Fitting a minibinder to a strand edge and its neighboring helix

The edge of a beta strand offers backbone hydrogen bonds, but only to a partner that lines up with it. At this site on a CRISPR-associated endoribonuclease from Bacillota, such an edge lies beside a helix, and greasy side chains are mixed with charged and polar ones. A binder has to cover the greasy parts while leaving the polar groups with either a partner or access to water.

The structures here are computed, and every effect on binding is a computer's judgment of a predicted interface, not a measurement.

Target sequence: MYCRLTISSSDKIVLPFQYNHIIQALLYKFINDEEYSNFLHNNGYTHNKRSFKLFSFSNIITKPLKIDRETKKFVFPEEISIYISCVDAEFLKYIFQSFAVSEKELRIHNNLAHISNVFFRQDVQNYKEEMEVRTLSPITTYSTLFSADGKKKTYYYTPYEEQFSENIRKNLIKKYCAFYDKEPEDTSFSIKPLGKIAERIIIYKGFVIKAYSGDFKISGSEELKKMAFASGIGSKNSQGFGFILPKDEEVL

Starting minibinder, 66 residues: MKIHIYVGDGSPDEDEILDLVEALLSAGERDILVTIEDSKNPEIKKSNAELAAELRKMGVPVEEIN

Predicted structure:
Amino acid sequence: MYCRLTISSSDKIVLPFQYNHIIQALLYKFINDEEYSNFLHNNGYTHNKRSFKLFSFSNIITKPLKIDRETKKFVFPEEISIYISCVDAEFLKYIFQSFAVSEKELRIHNNLAHISNVFFRQDVQNYKEEMEVRTLSPITTYSTLFSADGKKKTYYYTPYEEQFSENIRKNLIKKYCAFYDKEPEDTSFSIKPLGKIAERIIIYKGFVIKAYSGDFKISGSEELKKMAFASGIGSKNSQGFGFILPKDEEVL
Amino acid sequence: MKIHIYVGDGSPDEDEILDLVEALLSAGERDILVTIEDSKNPEIKKSNAELAAELRKMGVPVEEIN
């Protein structure tokens, strides 16, 4: 399931270029249940020593009014919108319950704001065998490699490498196992680029991440495609990576 | 706050939608709209008609689209 959240302020909303950690912190703050918030933040869903949060969010989809390169900040309109997806319905229910019982303004970075609109969609995709999708936040997938002298190196796969698709398939299977405590019946999944793909360089808490935005074709099982839309594609979904929608799904 | 819930032409989890709407109404939210997309499947059409009727009984506007 997913929603679009609209945040409104009496003034323009100003955020740093690297805002993903601010959005993530905001989402955890909205969870109005200490036990569930602690579970997600500290543990997540576990499979073979791998931990997954099983939610994703988009970039801010609202076009900024100004890109202030001197201060390294975006100046947005008085309203911004962001998409959020999750595997566990409890995630969005806790967030919505927080909105419903809260009359208080919220602080997002140095901005005073409130939630003005929520668009919720439970299940909307026609799961065709092959589907065209668009990223609303970039996809990252990587491996830890060791050089001949034993030093660690993170290798970020490009969408043109076969290992990109295979890593995503394996990751989706692990996410499925982490949530359902069983393997999917059909483990088929592939992803390939459609047209031009843009490389994105993201800095998150001082770490450089390579990620890729654009249009893709996905194919495979319905179960793994559902997991892809709900959890996000690739790694670091809870840090604002890998949110996808069907390319023909522009309902809003 | 405006809340819009969209139910596609697939098989919805009706109990999940009703539980969400009840929680929002109990918390005092009243600006809720549910949109239900028409389905070609007769069983889904019947189920969606029942869902729409339940939501309207709760005082929630329901918009049905093709």

At the start, the binder's first strand uses the backbone of K2, H4 and Y6 to pair with target S116, V118 and F120. Its first helix rests L20 against target F96 and F120. Each round mutates the baseline, meaning the best design so far, and all mutated positions belong to the binder.

Round 1. What does S to A at position 11, in the loop after the first strand, do?

Result: Predicted binding is essentially unchanged, and the baseline stays. Binder S11 only grazes target D123, and alanine makes no lasting contact, so the hydroxyl appears to contribute little.

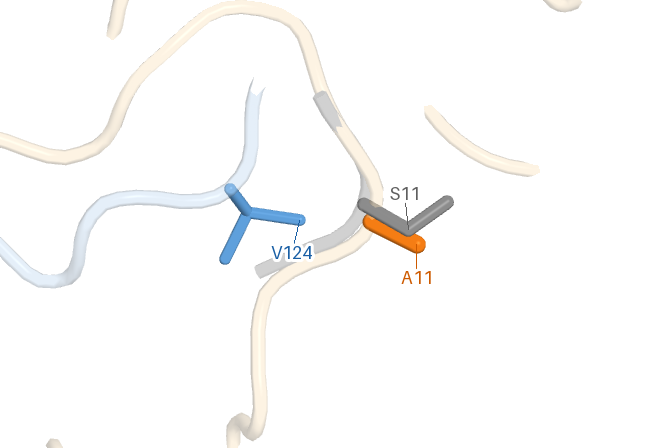
S to A at position 11 near target V124, with the old side chain in gray, the new one in orange and the target in blue. Dashes in these pictures mark polar contacts in a single prediction; the text follows the consensus of the predictions, so the two can differ.

Round 2. How does the first strand take H to Y at position 4 and Y to Q at position 6?

Result: The variant is about as good a predicted binder as the baseline and is not kept. Both positions retain their backbone hydrogen bonds and still lie against target F119. Binder Q6 gives up the tyrosine's contact with target R121, which forms a salt bridge with binder E37. Strand pairing uses main-chain atoms, which may explain the tolerance.

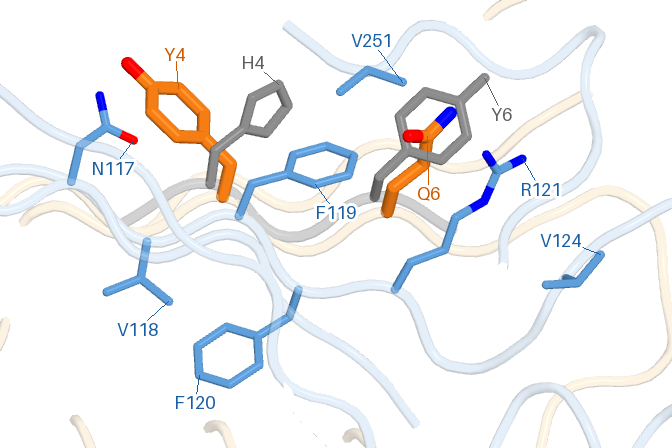
H to Y at position 4 and Y to Q at position 6, beside the target strand from N117 to R121.

Round 3. What about Y to E at position 6 alone?

Result: Predicted binding holds level, so the baseline keeps Y6. Glutamate preserves the contact with target F119 and the backbone bond to F120, and it replaces packing against target R121 with a salt bridge. Exposed ion pairs compete with water, so this may simply be an even trade.

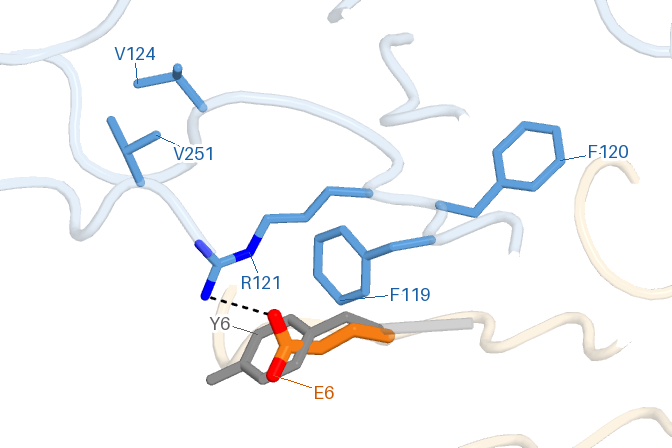
Y to E at position 6, with target F119, F120 and R121.

Round 4. What happens with P to L at position 12 and A to I at position 27?

Result: The pair is predicted to diminish binding and is dropped. Beforehand, the binder's loop residue P12 brushes target Q122, and A27 in its first helix sits against target A100. The variant cannot be placed reliably on the target, so there are no new contacts to interpret. A looser loop or crowding by the branched isoleucine could be responsible.

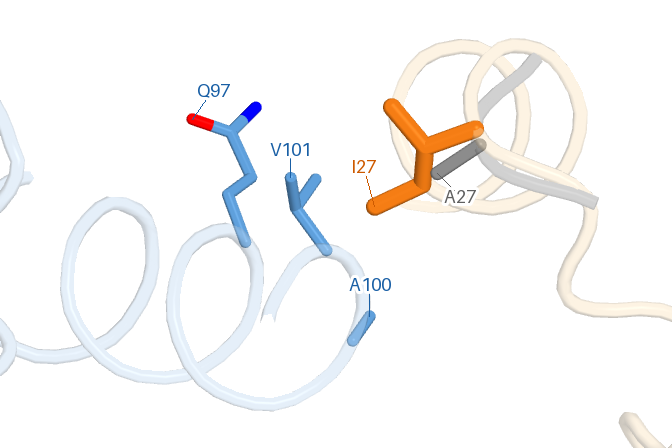
A to I at position 27, with target Q97, A100 and V101.

Round 5. How does G to Y at position 10, in the loop after the first strand, fare?

Result: This mutation is predicted to boost binding, and it enters the baseline. Glycine has no stable contact with the target, whereas the tyrosine lies against target D123 and Q125. Its broad ring probably helps by extending the interface onto the loop beyond the target's strand. Even polar residues offer surface to pack against.

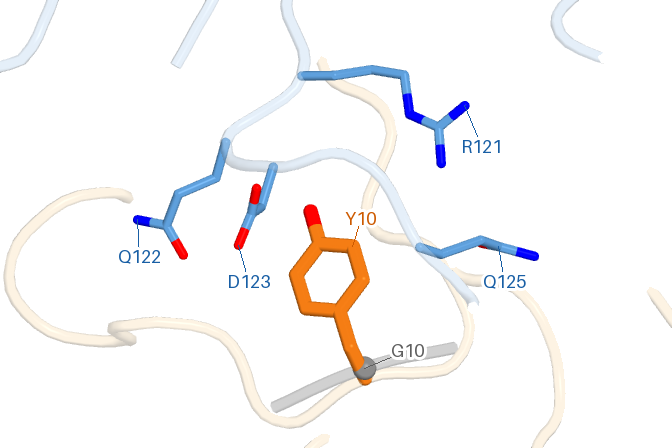
G to Y at position 10, with target R121, Q122, D123 and Q125.

Round 6. What comes of E to Q at position 16 and I to V at position 17, both in the first helix?

Result: There is no appreciable change in predicted binding, and neither is adopted. Like the glutamate, binder Q16 touches target A89 and hydrogen bonds to Q122, and it adds packing against target M1 and Q122. The shorter valine nearly loses the isoleucine's contact with target Q122. These shifts may cancel, or each may matter little.

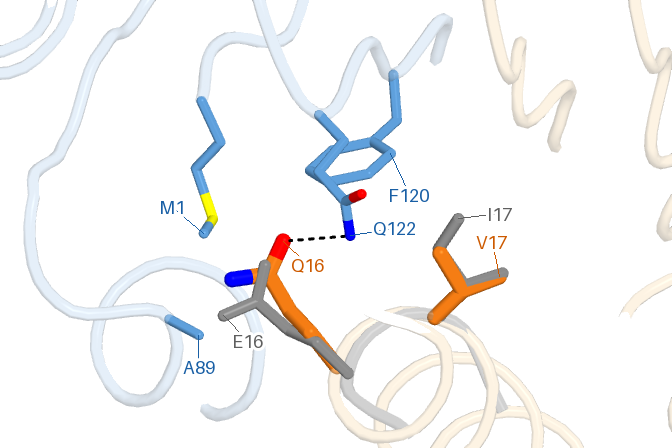
E to Q at position 16 and I to V at position 17, with target M1, A89, F120 and Q122.

Round 7. What if K to E at position 2 is combined with Y to H at position 10?

Result: This is a poorer predicted binder, so the baseline stands. Binder E2 keeps the strand pairing and adds a hydrogen bond to target N117, while binder E16 gains packing against target Q122. The histidine touches and hydrogen bonds to target Q125 but loses the tyrosine's contact with D123. That loss is a plausible cause, though the charge reversal at position 2 could also contribute.

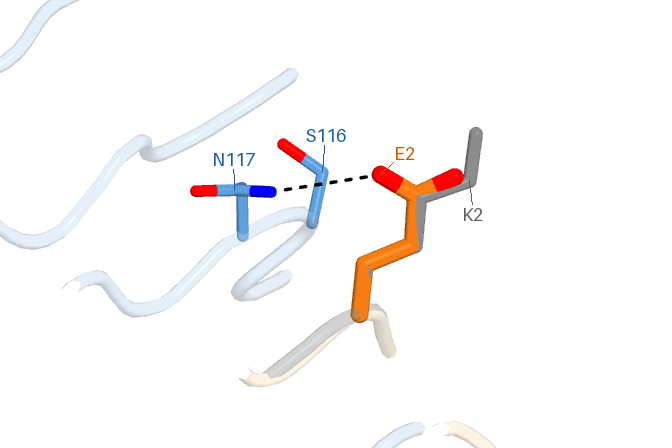
K to E at position 2, with target S116 and N117.

Round 8. How do I to L at position 5 and A to W at position 27 work out?

Result: Together they are predicted to diminish binding, and both are discarded. In the binder's strand, leucine meets target F120 as isoleucine does. On its helix, A27 only skims target Q97, A100 and V101 in this baseline, while tryptophan presses on those residues plus K93 and F96. However, binder A23 loses its contact with target Q97. The bulky ring may disturb how the helix sits, although its effect cannot be separated from the leucine's.

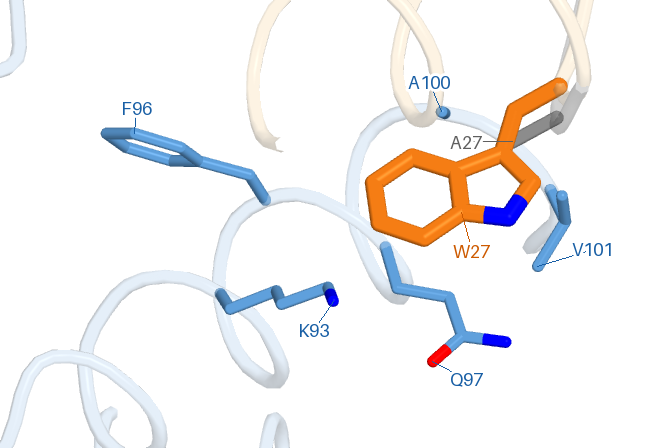
A to W at position 27, with target K93, F96, Q97, A100 and V101.

Round 9. What follows from Y to F at position 6 and I to V at position 17?

Result: The design is a poorer predicted binder and is set aside. Phenylalanine keeps the tyrosine's contacts with target F119, F120 and R121, while valine again barely reaches target Q122. The same valine is tolerated in round 6, perhaps because binder Q16 compensates there, but the contacts do not settle which mutation is responsible.

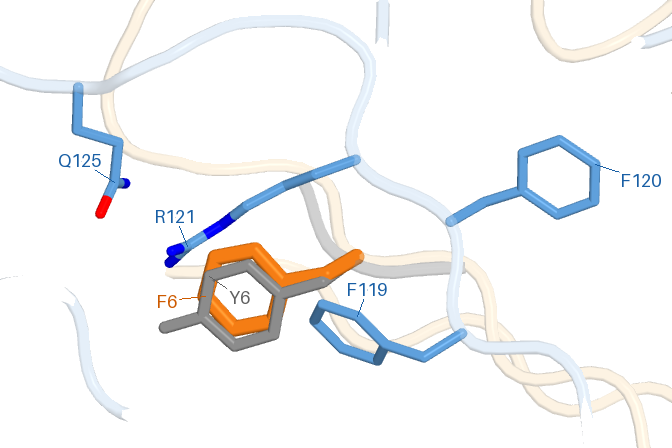
Y to F at position 6, with target F119, F120, R121 and Q125.

Round 10. What is the effect of Y to N at position 10 by itself?

Result: Asparagine is predicted to diminish binding, so the baseline retains Y10. The new side chain hydrogen bonds to the backbone of target V124, but the packing against target D123 and Q125 is gone. Read alongside the glycine and histidine variants, this suggests that covering the target loop is worth more than adding a hydrogen bond to it.

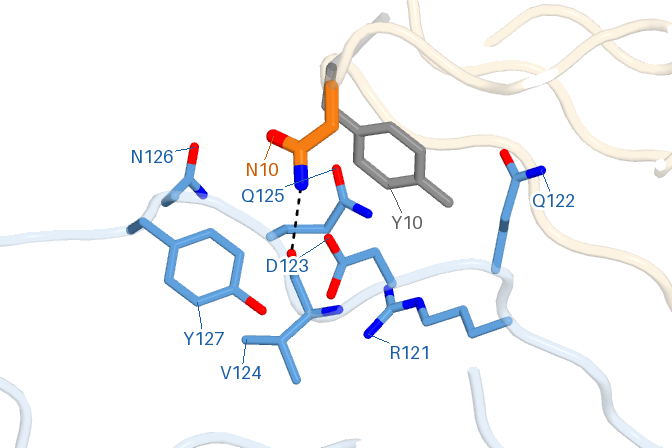
Y to N at position 10, with the target stretch from R121 to Y127.

Round 11. Where do Y to R at position 6 and A to G at position 23 lead?

Result: They give a far poorer predicted binder, and neither is kept. Arginine maintains the strand contacts but puts a positive charge next to target R121, even as binder E37 gains a salt bridge to that residue. In the binder's helix, A23 rests on target K93 and Q97, whereas glycine only grazes Q97. Charge repulsion, lost packing and glycine's tendency to destabilize helices could all play a part.

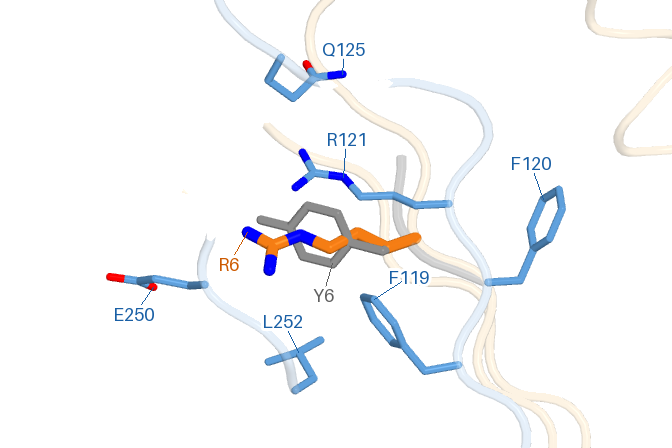
Y to R at position 6, with target F119, F120 and R121.

Round 12. What do E to Q at position 29 and K to E at position 40, both in loops, do?

Result: The pair is predicted to boost binding greatly, and both join the baseline. Their own contacts do not explain it: binder Q29 touches target A100 more lightly than the glutamate does, and position 40 has no lasting target contact before or after. Elsewhere, binder D19 gains a salt bridge with target K93, while also approaching the like-charged target E90. Redistributing charge may subtly change how the binder sits, but neither mutation can take the credit alone.

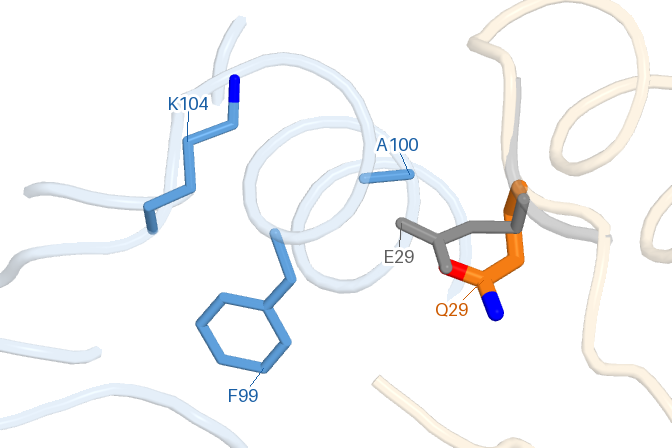
E to Q at position 29, with target F99, A100 and K104.

Round 13. How about I to V at position 3 with L to M at position 20?

Result: This is a better predicted binder and becomes the baseline. In the binder's strand, valine keeps the contact with target V118. In its helix, methionine retains the leucine's contacts with target K93, F96 and F120 and also reaches L92, while binder A23 gains a backbone hydrogen bond to target Q97. A longer, more flexible side chain may fit better between the target's helix and strand, though the two mutations arrive together.

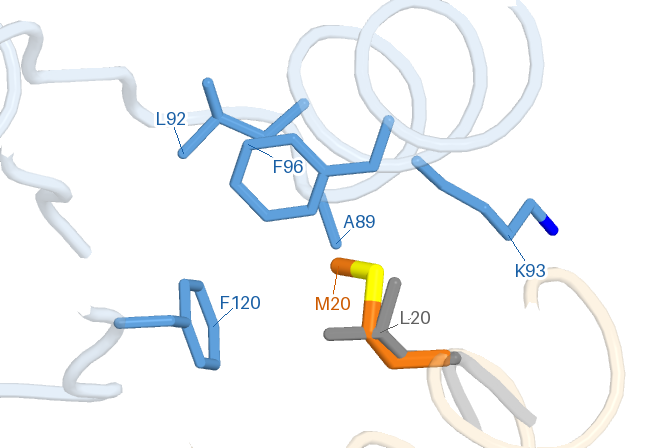
L to M at position 20, with target A89, L92, K93, F96 and F120.

Round 14. What happens with M to E at position 20 and A to P at position 27?

Result: These mutations are predicted to diminish binding sharply and are rejected. In the baseline, binder M20 lies among target L92, K93, F96 and F120, and binder A27 meets target Q97. The variant has no dependable modelled position on the target. Burying a charge among greasy side chains is costly, and proline interrupts a helix's hydrogen bonding, so either could be the cause.

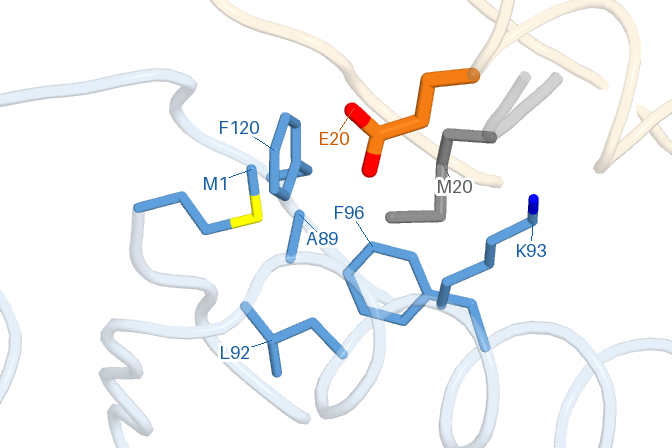
M to E at position 20, with target L92, K93, F96 and F120.

Round 15. What comes of V to I at position 3 and E to K at position 50?

Result: Predicted binding stays about the same, and the baseline is unchanged. Either side chain at position 3 contacts target V118, and position 50, in the binder's second helix, has no persistent target contact in either form. This hints that methionine matters more than valine in round 13, although the accompanying charge change prevents a clean comparison.

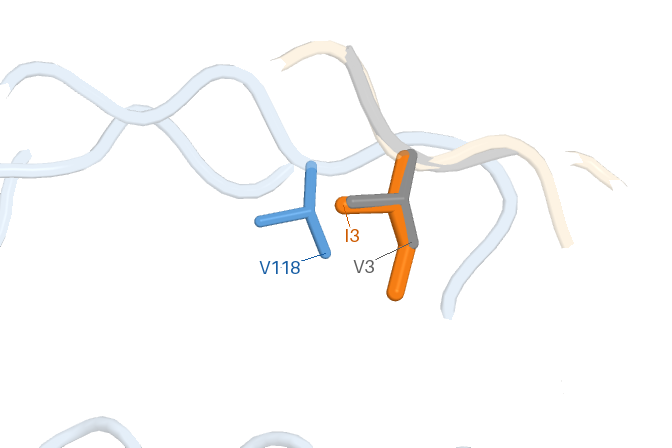
V to I at position 3, with target V118.

The best design overall is the baseline from round 13, a far better predicted binder than the start, with a confidently modelled interface. It carries I to V at position 3, G to Y at position 10, L to M at position 20, E to Q at position 29 and K to E at position 40.

Final sequence: MKVHIYVGDYSPDEDEILDMVEALLSAGQRDILVTIEDSENPEIKKSNAELAAELRKMGVPVEEIN

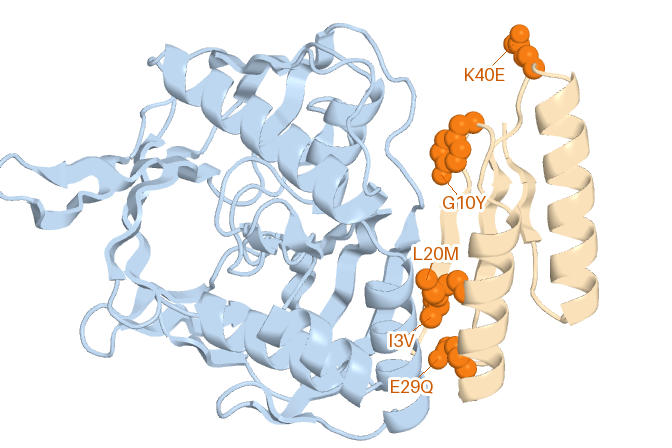
The final complex, with the target in pale blue, the binder in pale orange and the side chains that differ from the start as orange spheres.

The predictions favor a binder whose strand pairs through positions 2, 4 and 6 with target S116, V118 and F120, backed by valine or isoleucine at position 3 and isoleucine at 5. Position 6 accepts tyrosine, glutamine or glutamate. In the following loop, they favor tyrosine at position 10, covering target D123 and Q125. Along the helix, they favor a hydrophobic side chain such as methionine at position 20 and small alanines at 23 and 27, with binder E16 hydrogen bonding to target Q122 and binder D19 pairing with target K93. Binder Q29 and E40 are favored as a pair, for reasons that remain unclear.

The predictions argue against glycine or a small polar residue at position 10. With less certainty, since these appear only in paired mutations, they also argue against a positive charge at position 6 beside target R121, a charge at 20, glycine at 23, and a bulky residue or proline at 27.